Scientist: The target is the ATP-dependent Clp protease adapter protein ClpS: MVMVVNTSSPSPGGAAVIEKQSERVRKRSPRYKVLLHNDPVNTMEYVVTTLQQVVPQLSEQDAMAVMLEAHNTGVGLVIVCDLEPAEFYCETLKAKGLTSTLEPES

The starting nanobody, numbered sequentially rather than by an antibody scheme, is: QLQLVESGGGLVQAGGSLRLSCTASGSVFAMGWFRQGPGKEREFVASIFIGSGITYYVDSVKGRFTISRDNAKNTLYLQMNSLKSEDTAVYYCAATTDSSFGGFSHWGKGTRVTVSS

Co-folded model of the target and the binder:
């Protein structure tokens, strides 16, 4: 909510510059979902272990939840992040024999 | 081969309750319920891991549906309370026989649940 109400008149130039920098930064950080799909080849244990190896910020409980979501529903959300790390996670999961895809967060 | 036989479907008014049953003919590692509404793809509803008893539910049924199992009868139950018209579907019992990550490998023929307003 909030942006500051413009109740005072700043110097002409300064406010515009600040606003442009903020707008530019926001537009340059799109987010992506890294998805894990189930498969009949790997075991549940291998999937949990591999998720933590590839995405070490996932706790064991987080990795278990992702694995169960993918097992039960067909697809689980691994993490949401910027494009470059999302591509790395997706390709590394695939290199380890899992099935992974990317899609924009929105 | 493992067979799963559902029963308990029927017609019920919104706000009402039904209990579905599914009997398995052999050993299972996990069992679950899926449903397919008119014009929709089949979707996951709930599951239970037989040894641990761990359960999982899709958000739309949490607090209203309860999955449970009677090990002596090799029978899975789904208690459905506070039913809504959106719960109208064919409900399928599903099972897997091992710890593979492939989802549910065995399916029943389904039992129809119709929730009328």
């Amino acid at each position: 909510m909030v942006m500051v109400v413009n109740t005072s008149s700043p110097s002409p130039g300064g406010a515009a510059v600040i606003e442009k920098q903020s707008e530019r930064v926001r537009k340059r950080s799109p987010r992506y979902k890294v998805l894990l799909h189930n498969d009949p080849v790997n075991t549940m244990e291998y999937v949990v272990t591999t998720l933590q190896q590839v995405v070490p910020q996932l706790s064991e409980q987080d990795a278990m939840a992702v694995m169960l979501e993918a097992h039960n529903t067909g697809v689980g959300l691994v993490i949401v992040c910027d494009l470059e790390p999302a591509e790395f996670y997706c390709e590394t999961l695939k290199a380890k024999g899992l099935t992974s895809t990317l899609e924009p967060e929105s | 081969q493992l067979q799963l036989v559902e029963s308990g479907g029927g017609l019920v008014q919104a706000g009402g309750s039904l209990r579905l049953s599914c009997t398995a003919s052999g050993s299972v590692f996990a069992m679950g319920w899926f449903r397919q509404g008119p014009g929709k793809e089949r979707e996951f509803v709930a599951s239970i891991f037989i040894g641990s008893g761990i359960t999982y539910y899709v958000d739309s049924v949490k607090g209203r549906f309860t999955i449970s199992r009677d090990n002596a009868k090799n029978t899975l139950y789904l208690q459905m309370n506070s039913l809504k018209s959106e719960d109208t579907a064919v409900y399928y019992c599903a099972a897997t026989t091992d710890s593979s990550f492939g989802g549910f490998s065995h399916w029943g023929k389904g039992t129809r649940v119709t929730v009328s307003s």

Colleague: All structures and binding effects here are computed predictions, with no experimental test behind them.

Scientist: What does Gly102Ala do in the binder's CDR3 loop?

Colleague: Predicted binding is essentially unchanged. Alanine keeps glycine's backbone hydrogen bonds to target Asn38 and Asp39 and adds contact with target Pro40. Binder Phe104 gains contact with target Asn72, while binder Phe101 stops packing against target Asp39. These shifts may cancel, and the starting design remains the incumbent.

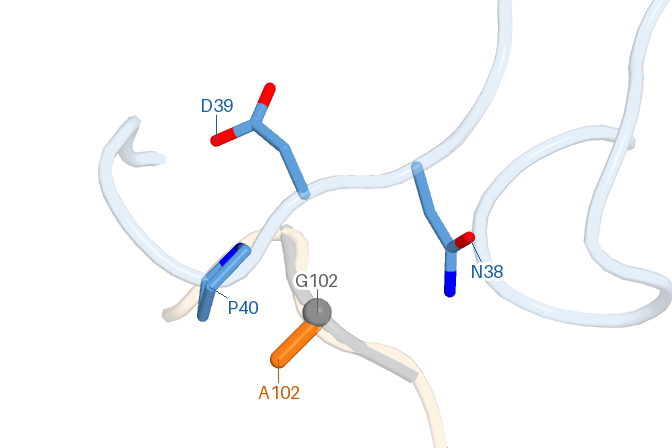
Gly102Ala beside target Asn38, Asp39 and Pro40, with the old side chain gray, the new one orange and target residues blue. Each close-up shows one of several predicted models, with close polar atoms joined by dashes; the text goes by what most predictions agree on, which may be fewer bonds.

Scientist: And Ser100Gly, in the same loop?

Colleague: It is predicted to weaken binding sharply. Serine only grazes target Pro40, Asn42, Met44 and His71, and glycine still brushes all but Pro40. That hardly explains so large a loss, though glycine's flexibility may make the loop harder to hold in shape.

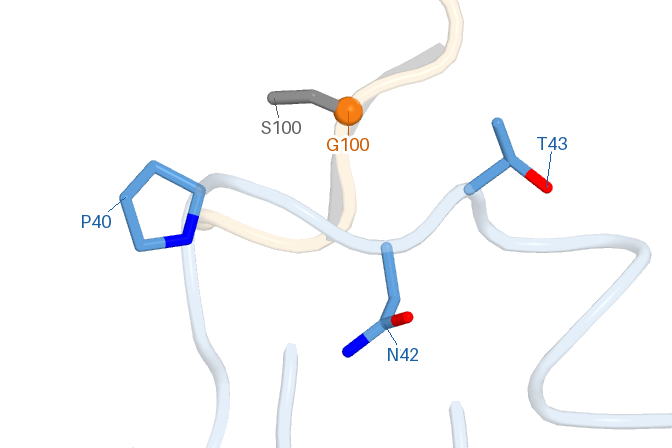
Ser100Gly near target Pro40, Asn42 and Thr43.

Scientist: How does Gly102Asn fare?

Colleague: Predicted binding stays about level, so the incumbent stands. Asparagine retains the backbone bond to target Asp39 and rests against Asp39 and Pro40, but gives up the Asn38 bond. Binder Gly103 gains a backbone bond to target His71, and the binder's Phe101 and Phe104 contacts change as they do with alanine. It looks like an even exchange.

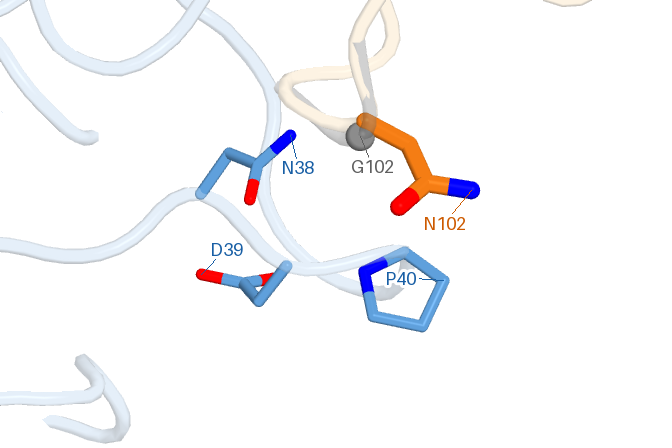
Gly102Asn with target Asn38, Asp39 and Pro40.

Scientist: What about Gly102Lys?

Colleague: That is expected to hurt badly. Glycine bonds to target Asn38 and Asp39, whereas the lysine candidate cannot be placed reliably on the target. A positive charge near Asp39 might look attractive, but the long side chain may not fit where the backbones meet.

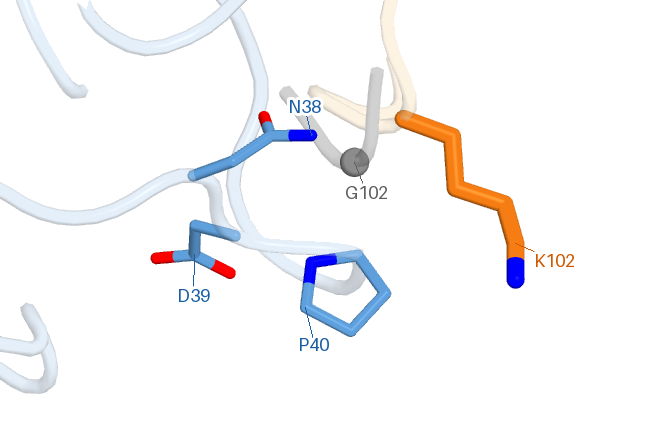
Gly102Lys with target Asn38, Asp39 and Pro40.

Scientist: What happens with Ser99Asp, earlier in CDR3?

Colleague: It is predicted to strengthen binding, and this candidate becomes the incumbent. Aspartate preserves serine's backbone bond to target Met44 and adds packing against Thr43, while binder Phe104 picks up target Asn72. Thr43 leads into a target helix, and negative charges often suit the start of a helix, which may contribute here.

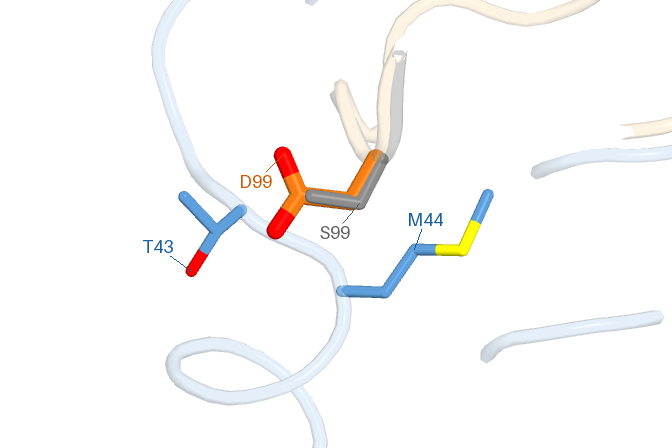
Ser99Asp beside target Thr43 and Met44.

Scientist: With Asp99 in place, what does Gly102Ala do?

Colleague: Now predicted binding is reduced. Alanine again keeps both backbone bonds and touches target Pro40, but binder Ser100 loses the hydrogen bond it makes to the Pro40 backbone in the incumbent. The added methyl may disturb that arrangement. An edit that is neutral in one design can carry a cost in another.

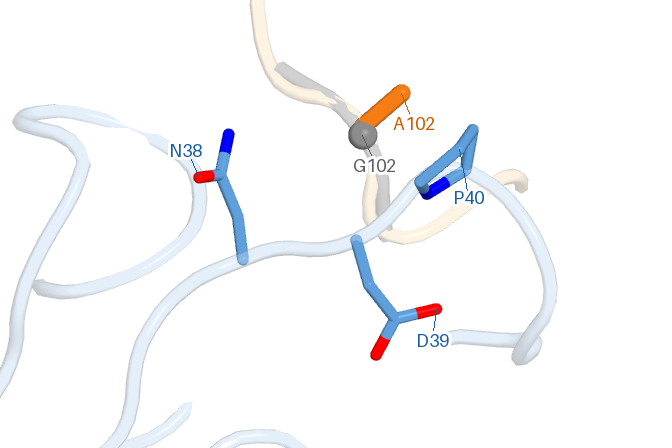
Gly102Ala with target Asn38, Asp39 and Pro40.

Scientist: And Gly103Asn, one residue along?

Colleague: The modelled interface deteriorates greatly. Glycine lightly touches target Asn38 and His71, while asparagine finds no stable contact. Binder Ser100, Phe101 and Gly102 lose hydrogen bonds to target Pro40, Asp39 and Asn38, respectively, although Gly102 gains one to target His71. This suggests that a side chain here distorts the surrounding loop.

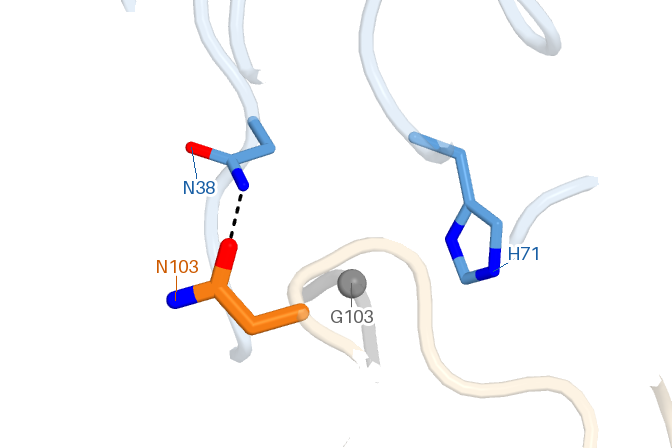
Gly103Asn near target Asn38 and His71.

Scientist: What comes of Phe101Asp?

Colleague: It is predicted to diminish binding severely, and no dependable bound arrangement emerges. Phenylalanine nestles among target Leu36, His37, Asn38, Asp39, Val47, Met67, Ala70 and His71, with backbone bonds to Asp39 and Asn42. Aspartate probably cannot fill that substantially hydrophobic pocket, and burying its charge would be costly.

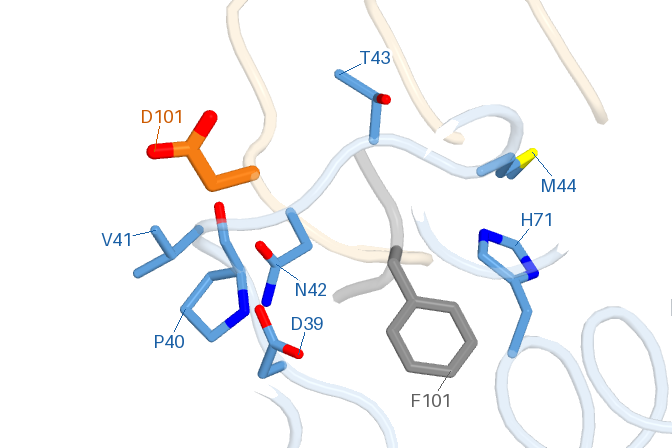
Phe101Asp laid onto the earlier design's pose, with target Asp39 through Met44 and His71.

Scientist: How about Tyr56Lys, on the flank of CDR2?

Colleague: Predicted binding is greatly reduced. In the incumbent, tyrosine lies against Leu68 on a target helix, but with lysine the binder's placement becomes uncertain. A broad ring plausibly covers that hydrophobic side chain better than a flexible, charged one can.

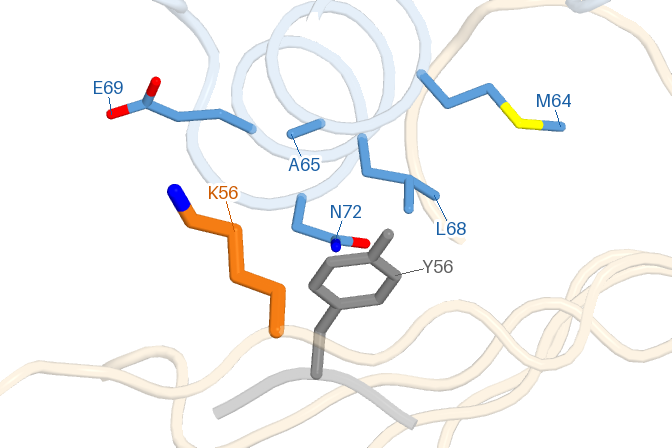
Tyr56Lys with target Met64, Ala65, Leu68, Glu69 and Asn72.

Scientist: What does Ser47Tyr do at the start of CDR2?

Colleague: It is expected to hurt considerably. Serine's hydrogen bond to target Asn72 gives way to tyrosine packing against Leu68, and the binder shifts. Its framework Phe44 leaves target Asn72 and Thr73 for Leu68, its Phe49 moves from target Leu68 to Met64, and its Tyr56 bonds to target Glu60. The bulky ring seems to push this face out of register, and the new contacts do not compensate.

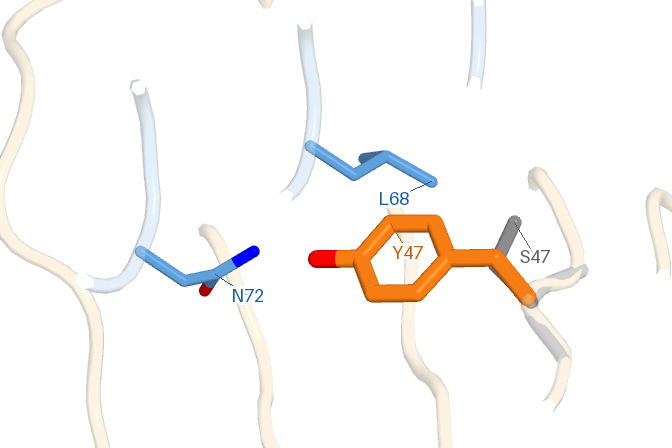
Ser47Tyr with target Leu68 and Asn72, the old binder laid onto the new pose.

Scientist: Back in CDR3, what about Gly103Thr?

Colleague: It is predicted to weaken binding markedly. Like glycine, threonine only skims target Asn38 and His71. However, binder Gly102 switches its backbone bond from target Asn38 to His71, and binder Phe104 loses target Asn72. Together with the asparagine result, this suggests that position 103 needs glycine's small size or backbone freedom.

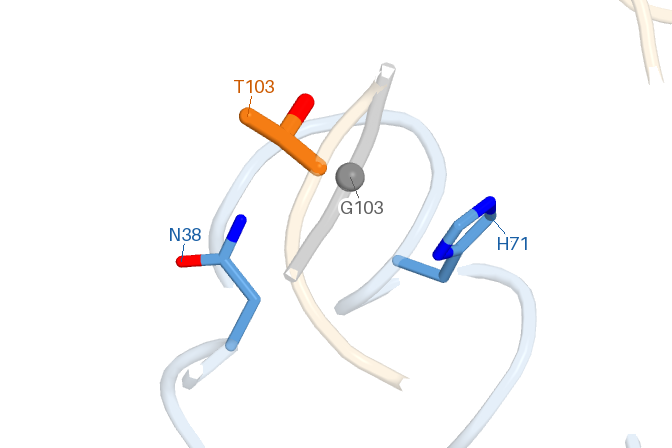
Gly103Thr near target Asn38 and His71.

Scientist: How does Asp99Leu compare with the incumbent?

Colleague: The modelled interface deteriorates. Leucine holds the backbone bond to target Met44 but loses the Thr43 packing. The bonds from binder Ser100 to target Pro40 and binder Gly102 to target Asn38 also disappear. Leucine is branched like aspartate, so shape alone appears insufficient here.

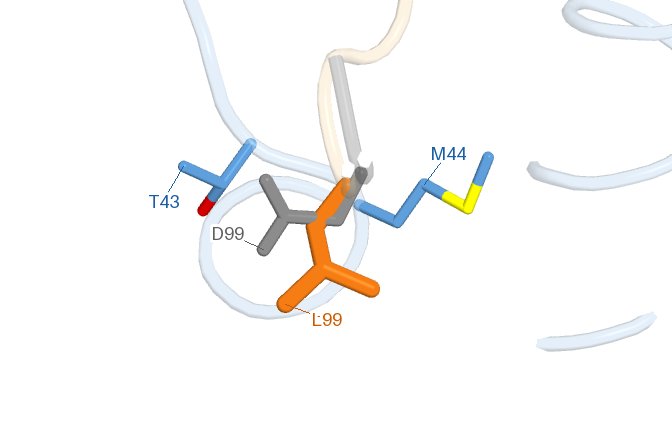
Asp99Leu beside target Thr43 and Met44.

Scientist: And a smaller side chain, Asp99Ala?

Colleague: That too is predicted to diminish binding. The backbone bond to target Met44 survives, but the Thr43 contact goes, as does binder Ser100's bond to target Pro40. Since alanine and leucine share these losses, aspartate's polar, charged end may help organize the loop.

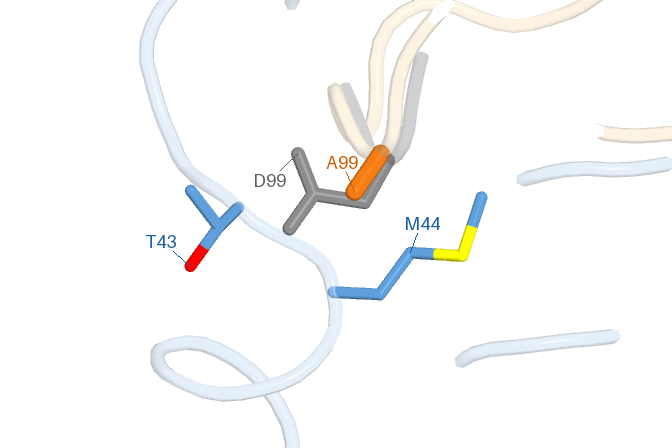
Asp99Ala beside target Thr43 and Met44.

Scientist: What is the effect of Gly102Tyr?

Colleague: Predicted binding is reduced. Tyrosine leans on target Asp39 and Pro40 but forfeits glycine's backbone bonds to Asn38 and Asp39. Binder Gly103 gains a bond to target His71, yet binder Ser100 loses its Pro40 bond and binder Phe101 its Asp39 packing. The ring's contact seems a poor substitute for close backbone pairing.

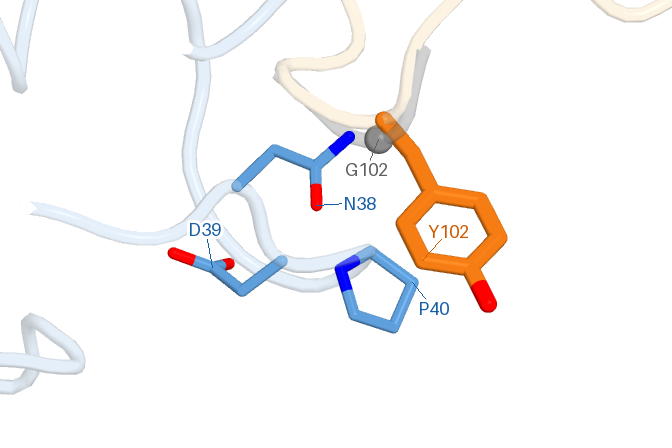
Gly102Tyr with target Asn38, Asp39 and Pro40.

Scientist: What about Asp99Tyr?

Colleague: It is expected to hurt severely. Aspartate engages target Thr43 and Met44, but the tyrosine candidate has no trustworthy placement from which to read contacts. The ring may simply be too large for this spot at the start of the helix.

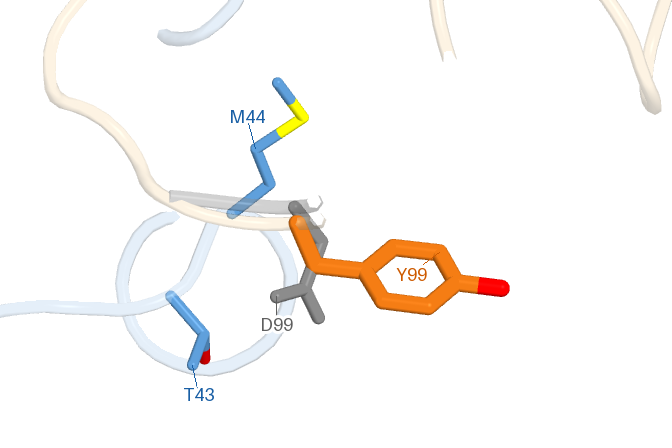
Asp99Tyr beside target Thr43 and Met44.

Scientist: How does Gly102His turn out?

Colleague: The modelled interface deteriorates sharply. Histidine keeps the backbone bond to target Asp39 and touches Pro40, while losing the Asn38 bond. Crowding is possible, but these contacts do not explain why it fares worse than tyrosine.

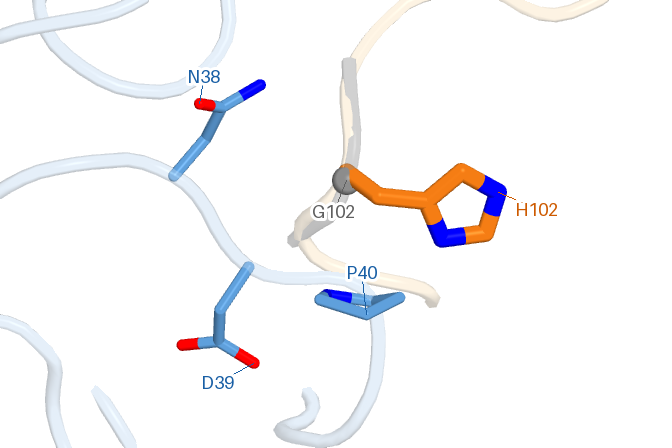
Gly102His with target Asn38, Asp39 and Pro40.

Scientist: What does Phe104Tyr do, toward the end of CDR3?

Colleague: It is predicted to boost binding, and it joins Asp99 in the incumbent. The ring still lies against target His71 and Asn72 and now hydrogen bonds to Asn72, presumably through the added hydroxyl. Binder Gly103 gains a backbone bond to target His71 as binder Gly102 loses its bond to target Asn38. The likely benefit is a polar interaction added without sacrificing aromatic packing.

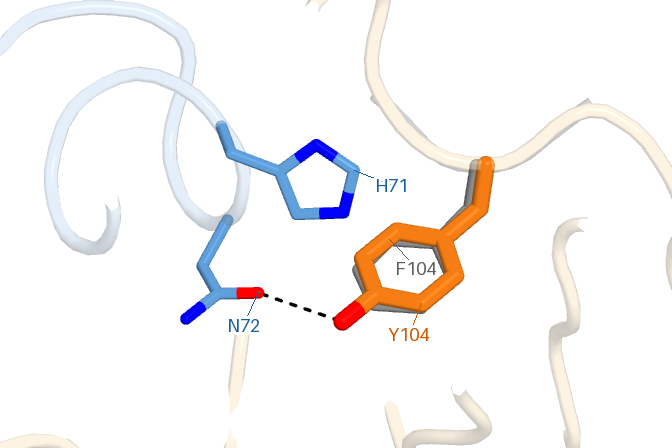
Phe104Tyr beside target His71 and Asn72.

Scientist: And Phe49Leu, in CDR2?

Colleague: Predicted binding is improved, so this edit is carried forward too. Leucine touches target Met44 and Leu68, just as phenylalanine does, while binder Tyr56 trades contact with target Asn72 for Ala65 and Leu68. A smaller hydrophobic side chain may cover the same patch while letting its neighbor settle against the helix.

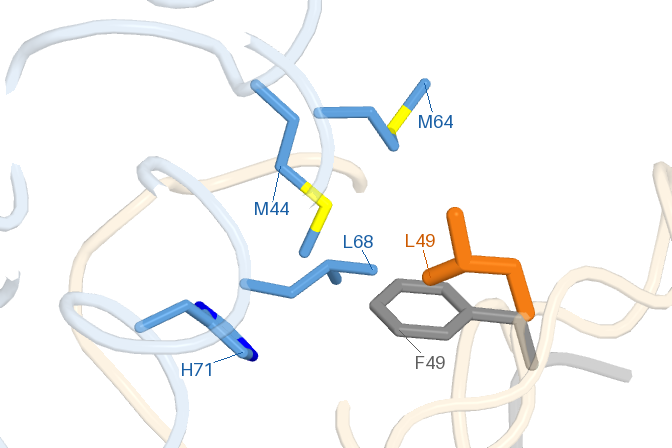
Phe49Leu with target Met44, Met64, Leu68 and His71.

Scientist: What happens with Gly102Ser on this incumbent?

Colleague: Predicted binding is about the same, and glycine stays. Serine keeps the backbone bond to target Asp39 and adds Pro40 contact. That may offset the loss of binder Ser100's bond to target Pro40, binder Leu49's contact with target Met44 and binder Phe101's packing against target Asp39. Losing the Ser100 bond is evidently not always decisive.

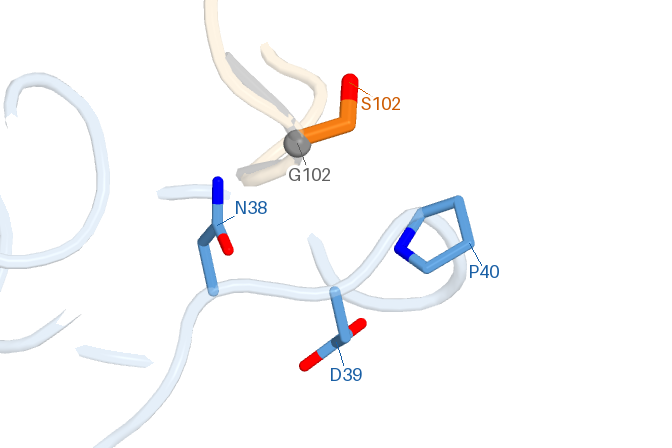
Gly102Ser with target Asn38, Asp39 and Pro40.

Scientist: Which design comes out best overall?

Colleague: The one carrying Phe49Leu + Ser99Asp + Phe104Tyr, a combination predicted to strengthen binding greatly over the start, with a confidently modelled interface. Its sequence is: QLQLVESGGGLVQAGGSLRLSCTASGSVFAMGWFRQGPGKEREFVASILIGSGITYYVDSVKGRFTISRDNAKNTLYLQMNSLKSEDTAVYYCAATTDDSFGGYSHWGKGTRVTVSS

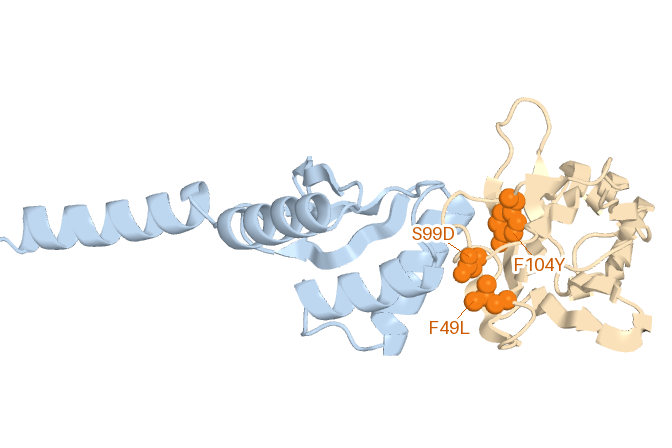
The final complex, with the target pale blue, the binder pale orange and side chains that differ from the start as orange spheres.

Scientist: So what does ClpS want from a binder?

Colleague: The predictions favor a CDR3 that seats Phe101 in the pocket lined by target Leu36, Val47 and Met67, while pairing its backbone with target Asp39, Asn42 and Met44. Around that anchor, they prefer the binder's acidic Asp99 beside target Thr43, a small hydrogen-bonding serine at 100, glycine at 103, and Tyr104, whose ring and hydroxyl suit target His71 and Asn72. Nothing tried at 102 beats glycine.

On the neighboring binder face, they favor small, polar Ser47 toward target Asn72, a moderately sized hydrophobe such as Leu49 over target Met44 and Leu68, and aromatic Tyr56 along the target helix. They argue against swapping the rings at 56 or 101 for charges, adding bulk at 47, 102 or 103, stripping the side chain from 100, and putting nonpolar or aromatic residues at 99.